# Side-chain changes in an antibody Fv modelled against an MGMT family protein

The surface covered by the binder was a group of helices and connecting loops, bearing both basic and aromatic side chains, on an MGMT family protein from the Bacteroidota/Chlorobiota group. All structures and effects described here were model-based predictions, and none was tested experimentally.

Target sequence: MTAGGNKKNGSGKDFYERVFEVVARIPEGKVTTYGAIARHLGTGGSARLVGWALNSTLSEEKAGTNEGQTMLPCHRVVNRNGELTGKAWFGGDVMEDLLRSEGVRFDPDGSVDMSRHYWEP

Starting Fv: VH: EVQLVESGGGLVQPGGSLRLSCAASGFTFDSDDLNWVRQAPGKGLEWVGQIGDEDDDYTTHYAESVKGRFTISRDDSKNSLYLQMNSLKTEDTAVYYCAREEWGTPHPKEYWGQGTTVTVSS VL: DIVMTQTPLSLSVTPGQPASISCKSSQSLEVLPGYIELNWVLQKPGQSPQRLIYEAKKRDSGVPDRFSGSGSGTDFTLKISRVEAEDVGVYYCMQSAQGNTFGQGTKLEIK

Predicted complex (target, then binder):
């Protein structure tokens, strides 16, 4: 049943791992979207859940729980319009600076040039 | 100034139709879920339905009490949310609020409009 | 459908005293491990609703720290450590895990 934004997932731990596996594959200099990850995983209507999963990783790092952990390139996930909606999790201009250091170009409105940098999983 | 403003309420006979609008100013719809919530006179809040953003392919969901009669749409280029209400019943009489719930930030914001009144009466 | 049950439905509190509102859902509201879709909403007299608490425990921006949310699974509580006159209104719990469903509301009054 898909009533009123059904957010329940059958396997929560499996969902996190599946999201992280896709994010780990995003090439340097490329970006993808929360919705593209959700569609790839077959969980349509789940862009918000993908966002939550990525942000929980960033929150965990701030709490000092990332011992020996490989840093996931969460900065390479943007919204459908190329906007850096997750930037507050990185603080300051960190998300933008990471993308620019990878050669990512931005449109004049501050969004990623998706025609050049979009990567479909 | 951030604001949501509903319009289109009024008096309508049972079986009639109305179209409500909700316009945003001071911000643009992005990374959000948009909701219609209603409140019958002297009653509690009742969720009507929701529409996701472009990342969710604008997926809609409805309360059982309105399914098949109401249709939610959004036009992000006009910063507007709509509720098409058909086959109206007296129990649809309420103040209708639009609400916007942001996602994806550490401190997600929620905005509500001031409401528009729909009266269904013969 | 998920049923939301609030207790009490009405509450009369002396200013400065604590208040506690219980909300029970017919199903777990944990969407993912660590992610609970339970909100607390306040509607003050003559005003539009406003969210106080999201994800069961997180205060919205500008919400005083005398408000705290707790609970997991199907049992949730909103506490006000010291009630003030501006806290009057109707408090709703609302689940957003599967559709959206409000509880009946709890009317808070000052005696």
């Amino acid at each position: 049943m898909t009533a009123g934004g059904n957010k329940k997932n059958g396997s929560g731990k499996d969902f996190y791992e599946r999201v992280f596996e896709v994010v780990a594959r995003i090439p340097e200099g490329k970006v993808t979207t929360y919705g593209a990850i959700a569609r790839h995983l077959g969980t349509g209507g789940s862009a918000r859940l993908v966002g939550w999963a990525l942000n929980s990783t960033l929150s965990e790092e701030k709490a000092g729980t990332n011992e020996g952990q490989t840093m996931l390139p969460c900065h390479r996930v943007v919204n459908r319009n190329g906007e850096l909606t997750g930037k507050a999790w990185f603080g300051g201009d960190v998300m933008e600076d990471l993308l620019r250091s990878e050669g990512v170009r931005f449109d004049p409105d501050g969004s990623v040039d998706m025609s050049r940098h979009y990567w479909e999983p | 100034e951030v604001q949501l403003v509903e319009s289109g309420g009024g008096l309508v006979q049972p079986g009639g139709s109305l179209r409500l609008s909700c316009a945003a100013s001071g911000f643009t719809f992005d990374s959000d879920d948009l909701n219609w919530v209603r409140q019958a006179p002297g009653k509690g809040l009742e969720w009507v339905g929701q529409i996701g953003d472009e990342d969710d392919d604008y997926t809609t969901h409805y309360a059982e009490s309105v399914k098949g009669r109401f249709t939610i749409s959004r036009d992000d280029s006009k910063n507007s949310l709509y509720l098409q209400m058909n086959s109206l019943k007296t129990e649809d009489t309420a103040v209708y609020y639009c609400a916007r719930e942001e996602w994806g930030t550490p401190h997600p914001k929620e905005y509500w409009g001031q409401g528009t009144t729909v009266t269904v009466s013969s | 459908d998920i049923v939301m049950t609030q207790t009490p439905l009405s509450l009369s509190v002396t200013p400065g005293q604590p208040a506690s509102i219980s909300c029970k859902s017919s199903q777990s509201l944990e969407v993912l491990p660590g992610y609970i879709e339970l909100n607390w909403v306040l509607q003050k007299p003559g005003q539009s609703p406003q969210r106080l608490i999201y994800e069961a425990k997180k205060r919205d921006s500008g919400v005083p720290d005398r408000f705290s949310g707790s609970g997991s699974g199907t049992d949730f509580t909103l506490k006000i450590s010291r009630v003030e006159a501006e806290d009057v209104g109707v408090y709703y719990c609302m689940q957003s895990a599967q559709g959206n469903t409000f509880g009946q509301g709890t009317k808070l009054e000052i005696k």

Binder residues are labelled VH or VL and numbered sequentially along each chain; unlabelled residues belong to the target. Each variant was made from, and compared with, the best design up to that point, called the working design.

## VH P106H + VL P33Q

VH P106 in CDR-H3 rested on A88 and W89, while VL P33 in CDR-L1 lay against G12 and Y16, its backbone hydrogen-bonded to Y16. Replacing both was expected to lower affinity sharply. The variant could not be placed reliably on the target, leaving its contacts unknown. One or both prolines may have supplied loop rigidity and a nonpolar face suited to an aromatic ring.

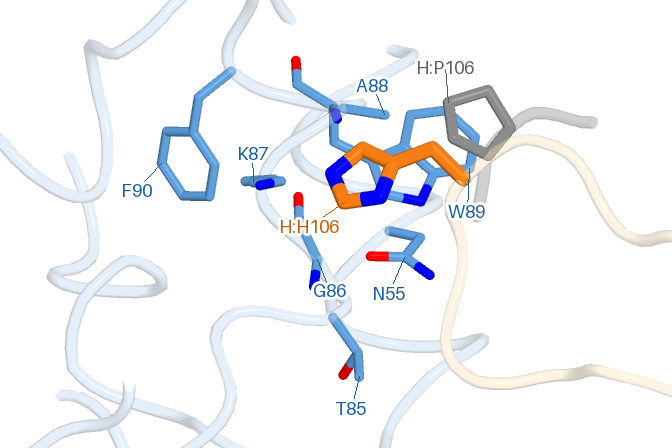
VH P106H laid onto the earlier pose near A88 and W89, with the old side chain gray, the new one orange and target residues blue. Throughout, dashed lines are the polar contacts of just the one model drawn; only those that persist from model to model count as bonds in the text.

## VH F29S + VH S31N

In CDR-H1, VH F29 had no stable target contact, and VH S31 only grazed N79 and T85. With both changed, predicted affinity was raised, and the variant became the working design. VH N31 hydrogen-bonded to T85 and VH S29 brushed N79, E83 and T85, although VL G99 lost its backbone bond to G4. The longer amide plausibly reached T85 more easily, but the two changes were not separated.

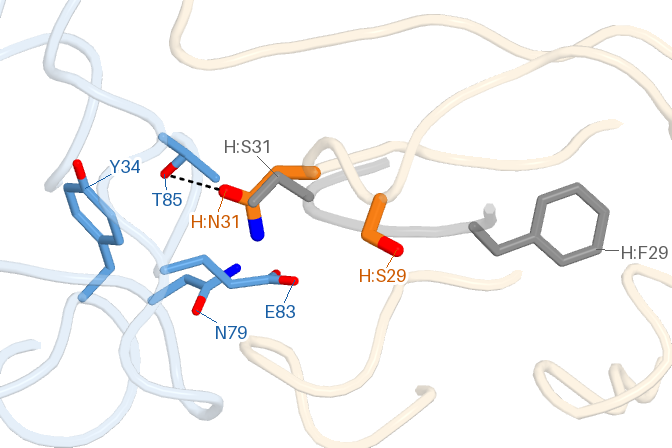
VH F29S + VH S31N with Y34, N79, E83 and T85.

## VH W103Y + VH P106L + VL S96D

VH W103 lay against A47 and R48, VH P106 covered A88 and W89, and the VL S96 backbone bonded to K7. This variant's predicted engagement with the target faded greatly. VH Y103 retained only R48, VH L106 kept both partners, and VL D96 scarcely reached K7. The binder shifted, gaining salt bridges to R80 but losing one to R39 and hydrogen bonds to the R80 and A47 backbones. Extra charge pairing apparently could not compensate for the altered fit.

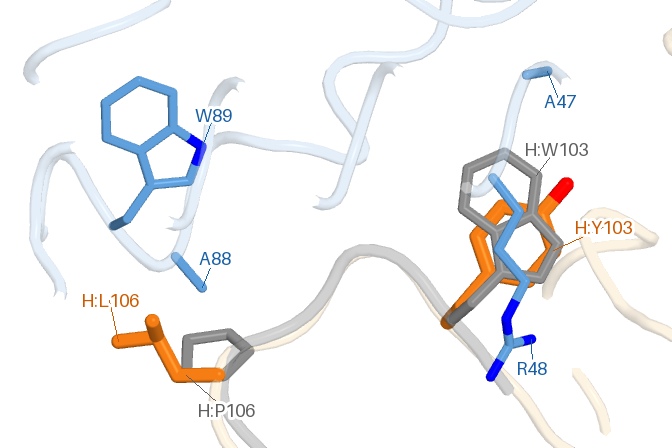
VH W103Y + VH P106L with A47, R48, A88 and W89.

## VH D55S

VH D55 in CDR-H2 sat against N79 and R80 and hydrogen-bonded to the R80 backbone. The change to serine was predicted to hurt binding. VH S55 only skimmed G35, R39 and A47. Elsewhere, VH D76 gained a salt bridge to R80, but the VH D57 bridge to R39 and VL backbone bonds to K7 and K8 disappeared. Serine probably lacked the reach and charge that suited a carboxylate to this backbone site.

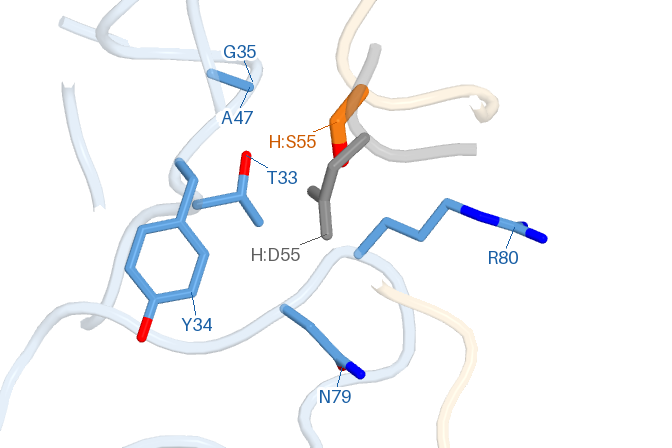
VH D55S with G35, A47, N79 and R80.

## VH G52L

VH G52 in CDR-H2 made no lasting contact with the target. With leucine there, the binder's modelled hold was stronger, and the change was carried forward. VH L52 lightly touched G45, and VH D56 now settled against A47. So little direct contact suggested an indirect benefit, perhaps a steadier loop once the flexible glycine was gone.

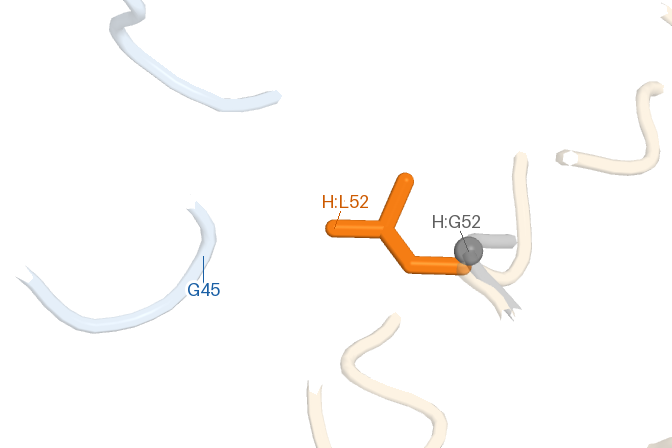
VH G52L beside G45.

## VH E54W + VH D57W + VL G99Q

VH E54 lay along R80 and bonded to it through its backbone, VH D57 formed salt bridges with R39 and R80, and VL G99 shared a backbone bond with G4 in this working design. The changes were expected to lower affinity. VH W54 met R80 and N81, VH W57 leaned on R39, and VL Q99 grazed N6. The former polar links at these positions were absent, as was the VH D55 bond to the G35 backbone, and aromatic packing seemed a poor substitute.

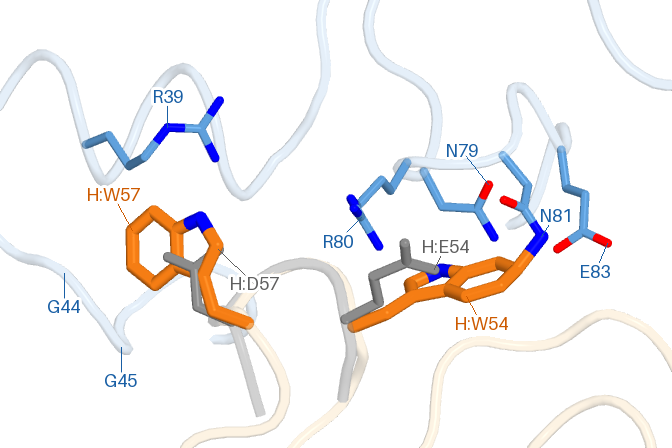
VH E54W + VH D57W with R39, R80 and N81.

## VH D55Y + VH D56Y + VL A97S

VH D55 hydrogen-bonded to the backbone at G35 and R80, VH D56 did so at S46 and A47, and VL A97 shared a backbone bond with K7. Relative to the working design, predicted affinity was much lower. VH Y55 lay against G35, R39 and R80 without hydrogen bonds, VH Y56 bonded to the G45 and A47 backbones, and VL S97 brushed G5 and N6. VH G104 also lost its bonds to N55 and W89, suggesting a disturbance that spread beyond the altered loops.

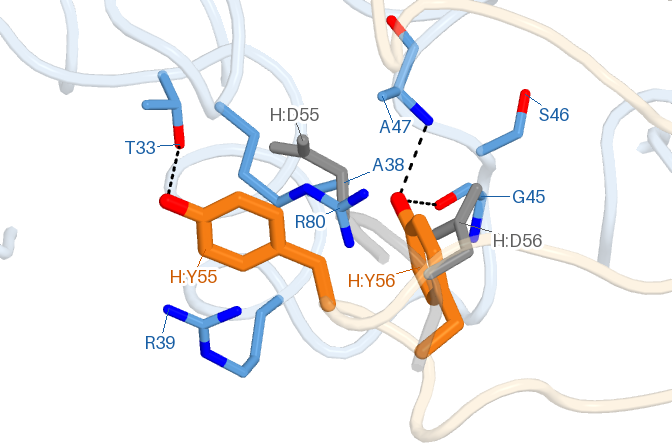
VH D55Y + VH D56Y near R39, G45, S46, A47 and R80, with the old binder laid onto the new pose.

## VH N31D

VH N31 touched T85 and hydrogen-bonded to it. With aspartate in its place, predicted engagement faded. VH D31 nevertheless packed and bonded with both N79 and T85, so the contacts did not explain the result. Partly burying a charge in an already acidic loop may have carried a cost.

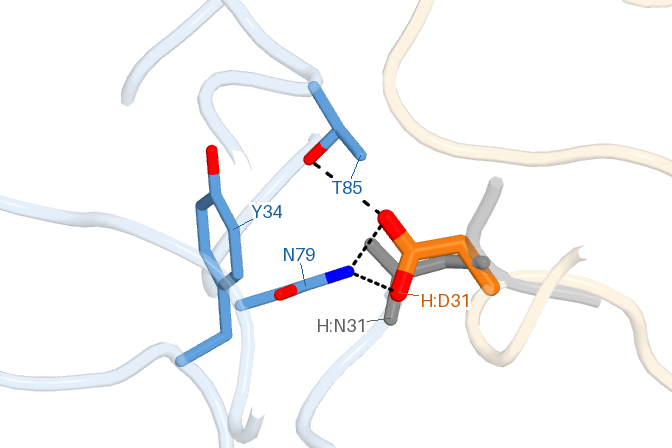
VH N31D with Y34, N79 and T85.

## VL E37W

VL E37 in CDR-L1 lay against K7 and formed salt bridges with K7 and R48. The change to tryptophan was predicted to hurt binding severely. VL W37 met W52 instead, and the binder moved, breaking CDR-H2 contacts with G35, N79 and R80. The bulky ring probably could not be accommodated without displacing the Fv.

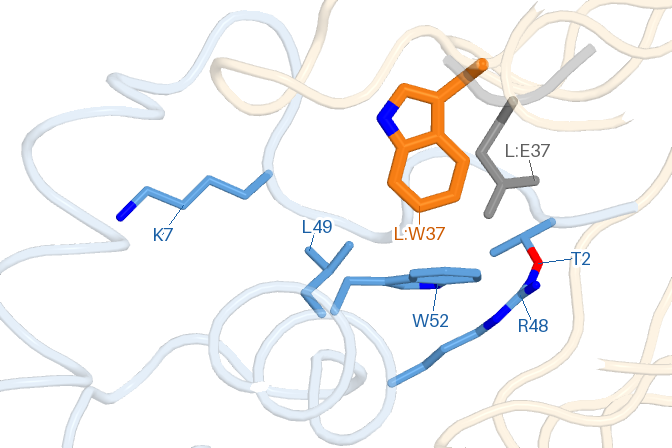
VL E37W with K7, R48, L49 and W52.

## VH E54L + VL S28G + VL G34S

VH E54 contacted R80, the VL S28 backbone bonded to K8, and VL G34 just reached W52. In this variant, the computed hold on the target was essentially unchanged, and the working design was retained. VH L54 preserved the packing and backbone bond with R80, VL G28 had no stable contact, and VL S34 still grazed W52. Neither the charge of VH E54 nor the bond to K8 appeared essential.

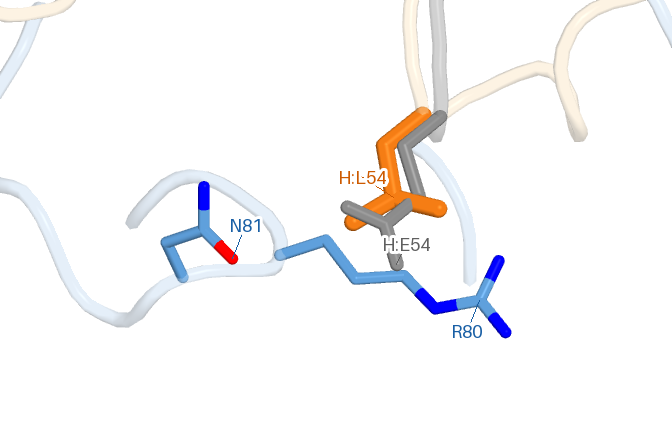
VH E54L with R80 and N81.

## VH N31D + VH T105G

VH N31 bonded to T85, and VH T105 in CDR-H3 lightly touched T85 and W89. Together the changes were expected to lower affinity greatly. VH D31 kept the T85 bond and VH G105 skimmed W89, but the pose shifted and VH G104 lost its bond to N55. The loss exceeded that of VH N31D alone, possibly because an added glycine loosened CDR-H3.

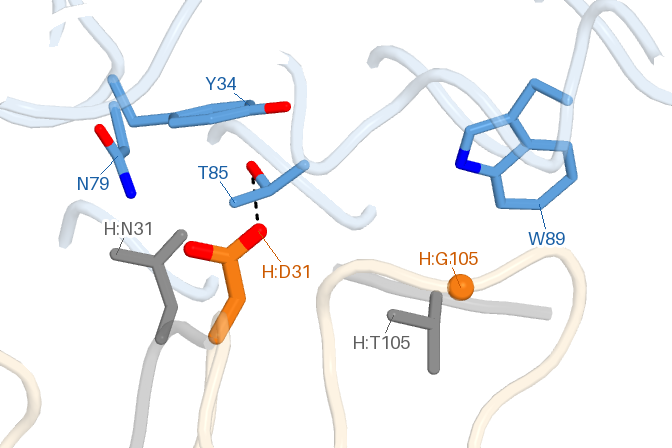
VH N31D + VH T105G with N79, T85 and W89.

## VL S28G + VL E37D

The VL S28 backbone bonded to K8, and VL E37 paired with K7 and R48. With both replaced, predicted affinity was neither appreciably raised nor lowered, and the variant was not adopted. Neither new residue held a stable contact; VH E101 gained packing against R48, while VH E54 lost its backbone bond to R80. The VL E37 salt bridges thus seemed dispensable, pointing to bulk as the difficulty with tryptophan.

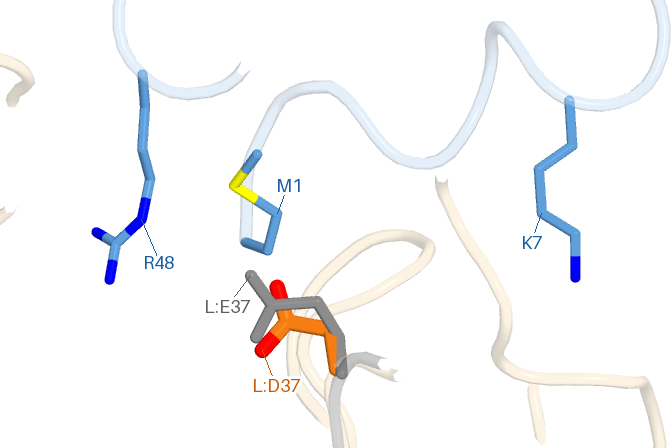
VL E37D with M1, K7 and R48.

## VH G104F + VL G34Q

The backbone of VH G104 in CDR-H3 bonded to N55 and W89, and VL G34 brushed W52. The variant's modelled engagement fell steeply. VH F104 touched a broad patch including Y34, G51, L54, N55, L58 and W89, and VL Q34 grazed E60. However, the glycine's backbone bonds were gone, along with the VH D55 bond to G35. Glycine may have allowed a close approach worth more than the added hydrophobic contact, although it was not changed alone.

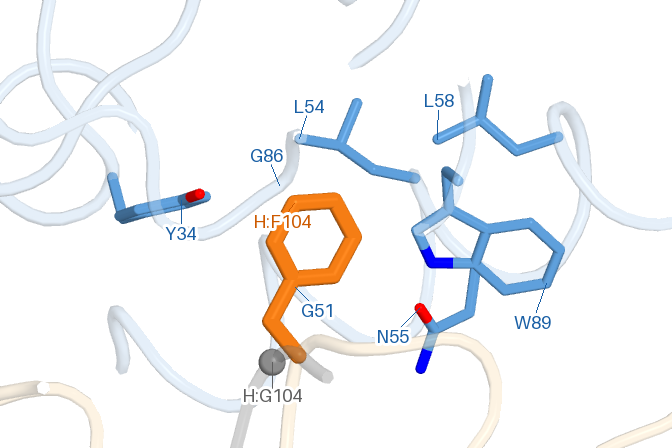
VH G104F among Y34, G51, L54, N55, L58 and W89.

## VL E37W + VL S96A

Both original residues engaged K7, VL S96 through its backbone and VL E37 through a salt bridge, with another to R48. The paired change was predicted to hurt binding badly. VL W37 lay on L49 and W52, and VL A96 scarcely reached T2. The binder shifted, costing VH D55 its contacts with G35 and N79 and VH G104 its bond to N55. Given its effect alone, the tryptophan was probably sufficient to cause the loss.

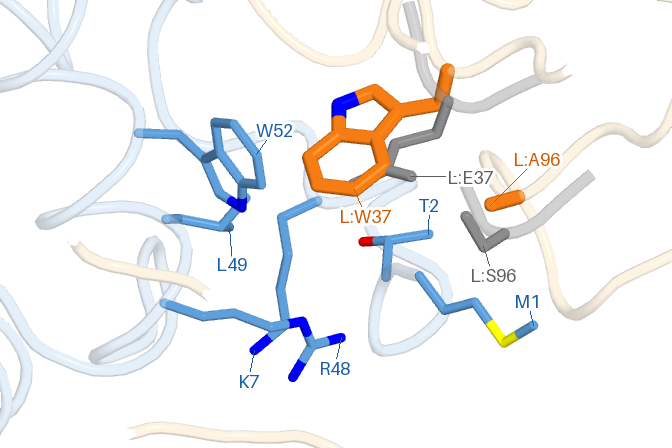
VL E37W + VL S96A with T2, K7, R48, L49 and W52.

## VL P33Y + VL N100H

VL P33 fitted against G12 and Y16, and VL N100 in CDR-L3 made marginal contact with G4. In this variant, the predicted hold was far weaker. VL Y33 moved to N9, D14 and R18 and shared a backbone bond with F15, while VL H100 had no stable partner. In the shifted pose, VH backbone bonds to N55, R80 and W89 were lost. The compact proline may have helped seat the Fv, though neither of its replacements was examined singly.

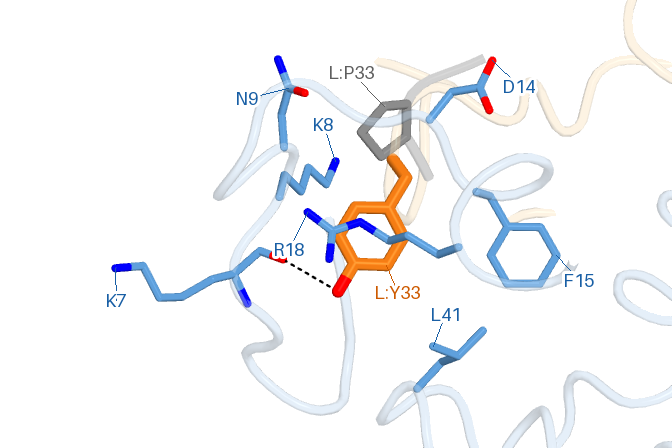
VL P33Y near N9, D14, F15 and R18, with the old binder laid onto the new pose.

## VH D33L + VH E54A + VH K109R

VH D33 in CDR-H1 formed a salt bridge with R48, VH E54 contacted R80, and VH K109 in CDR-H3 had no stable target contact. These changes were expected to raise affinity, and all entered the working design. VH L33 only grazed R48, VH A54 kept the packing and backbone bond with R80, and VH R109 remained unengaged. VH L52 now packed against G45, and VH D55 gained packing with G35 and a backbone bond to R39. Removing neighbouring acids may have let CDR-H2 settle closer, but no single change could be credited.

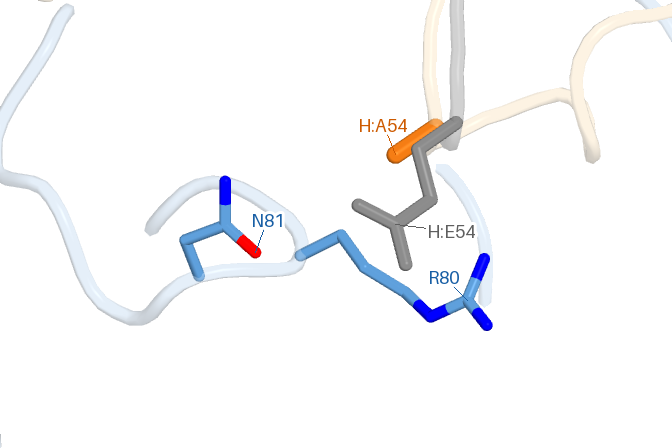
VH E54A with R80 and N81.

## VH D30N + VH D57E

VH D30 lightly touched T85, and VH D57 formed a salt bridge with R80. After both changes, predicted affinity stayed about level, and the working design was kept. VH N30 still grazed T85, whereas VH E57 lay against R39 without the R80 bridge. Both positions appeared to tolerate conservative replacement.

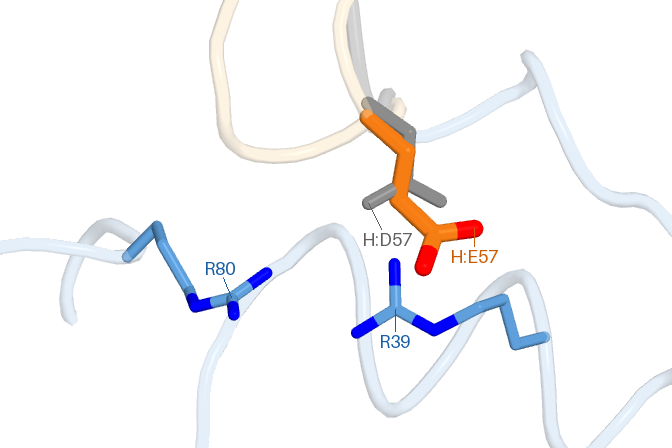
VH D57E with R39 and R80.

## The final design and the target's preferences

The best design carried VH F29S + VH S31N + VH D33L + VH G52L + VH E54A + VH K109R, with VL unchanged. It was predicted to bind far better than the starting Fv, and its interface was modelled with confidence.

Final Fv: VH: EVQLVESGGGLVQPGGSLRLSCAASGFTSDNDLLNWVRQAPGKGLEWVGQILDADDDYTTHYAESVKGRFTISRDDSKNSLYLQMNSLKTEDTAVYYCAREEWGTPHPREYWGQGTTVTVSS VL: DIVMTQTPLSLSVTPGQPASISCKSSQSLEVLPGYIELNWVLQKPGQSPQRLIYEAKKRDSGVPDRFSGSGSGTDFTLKISRVEAEDVGVYYCMQSAQGNTFGQGTKLEIK

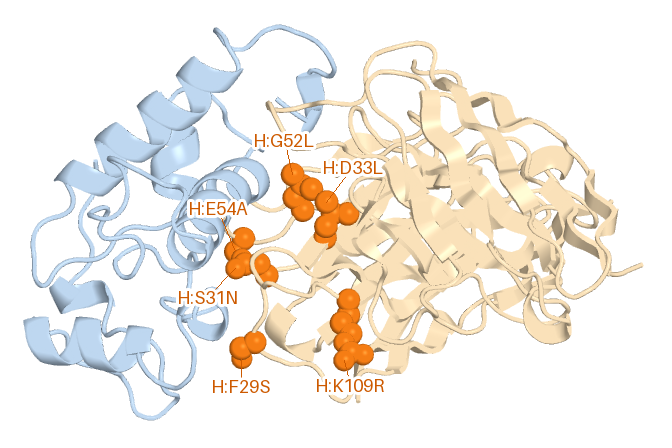
The final complex, with the target pale blue, the binder pale orange and side chains that differ from the start as orange spheres.

The predictions favored a CDR-H2 that met exposed target backbone with short carboxylates: VH D55 at G35 and R80, and VH D56 at G45, S46 and A47. Leucine was preferred to glycine at VH 52, while alanine sufficed at VH 54, whose bond to R80 came from its backbone. In CDR-H1, neutral polar residues suited the site, with VH S29 bonding to E83 and VH N31 to T85.

The target's aromatic patches were best served by the original residues. VH W103 covered Y34, A47 and R48, VH G104 offered its backbone to N55 and W89, and VH P106 rested on A88 and W89. VL L32, VL P33 and VL Y35 together covered F15, Y16, L49 and W52, with VL E55 bonding to W52. VH E101 and VL E37 paired with R48, although the salt bridges of VH D33, VH D57 and VL E37 were each given up in some variant without a net predicted loss.

The predictions disfavored serine at VH 55, aspartate at VH 31 and tryptophan at VL 37. They also disfavored combinations that replaced the interface prolines or put aromatic rings at VH 104 or in the acidic stretch of CDR-H2. Preserving the pose and the VH hydrogen bonds involving backbone atoms generally counted for more than adding bulk or salt bridges.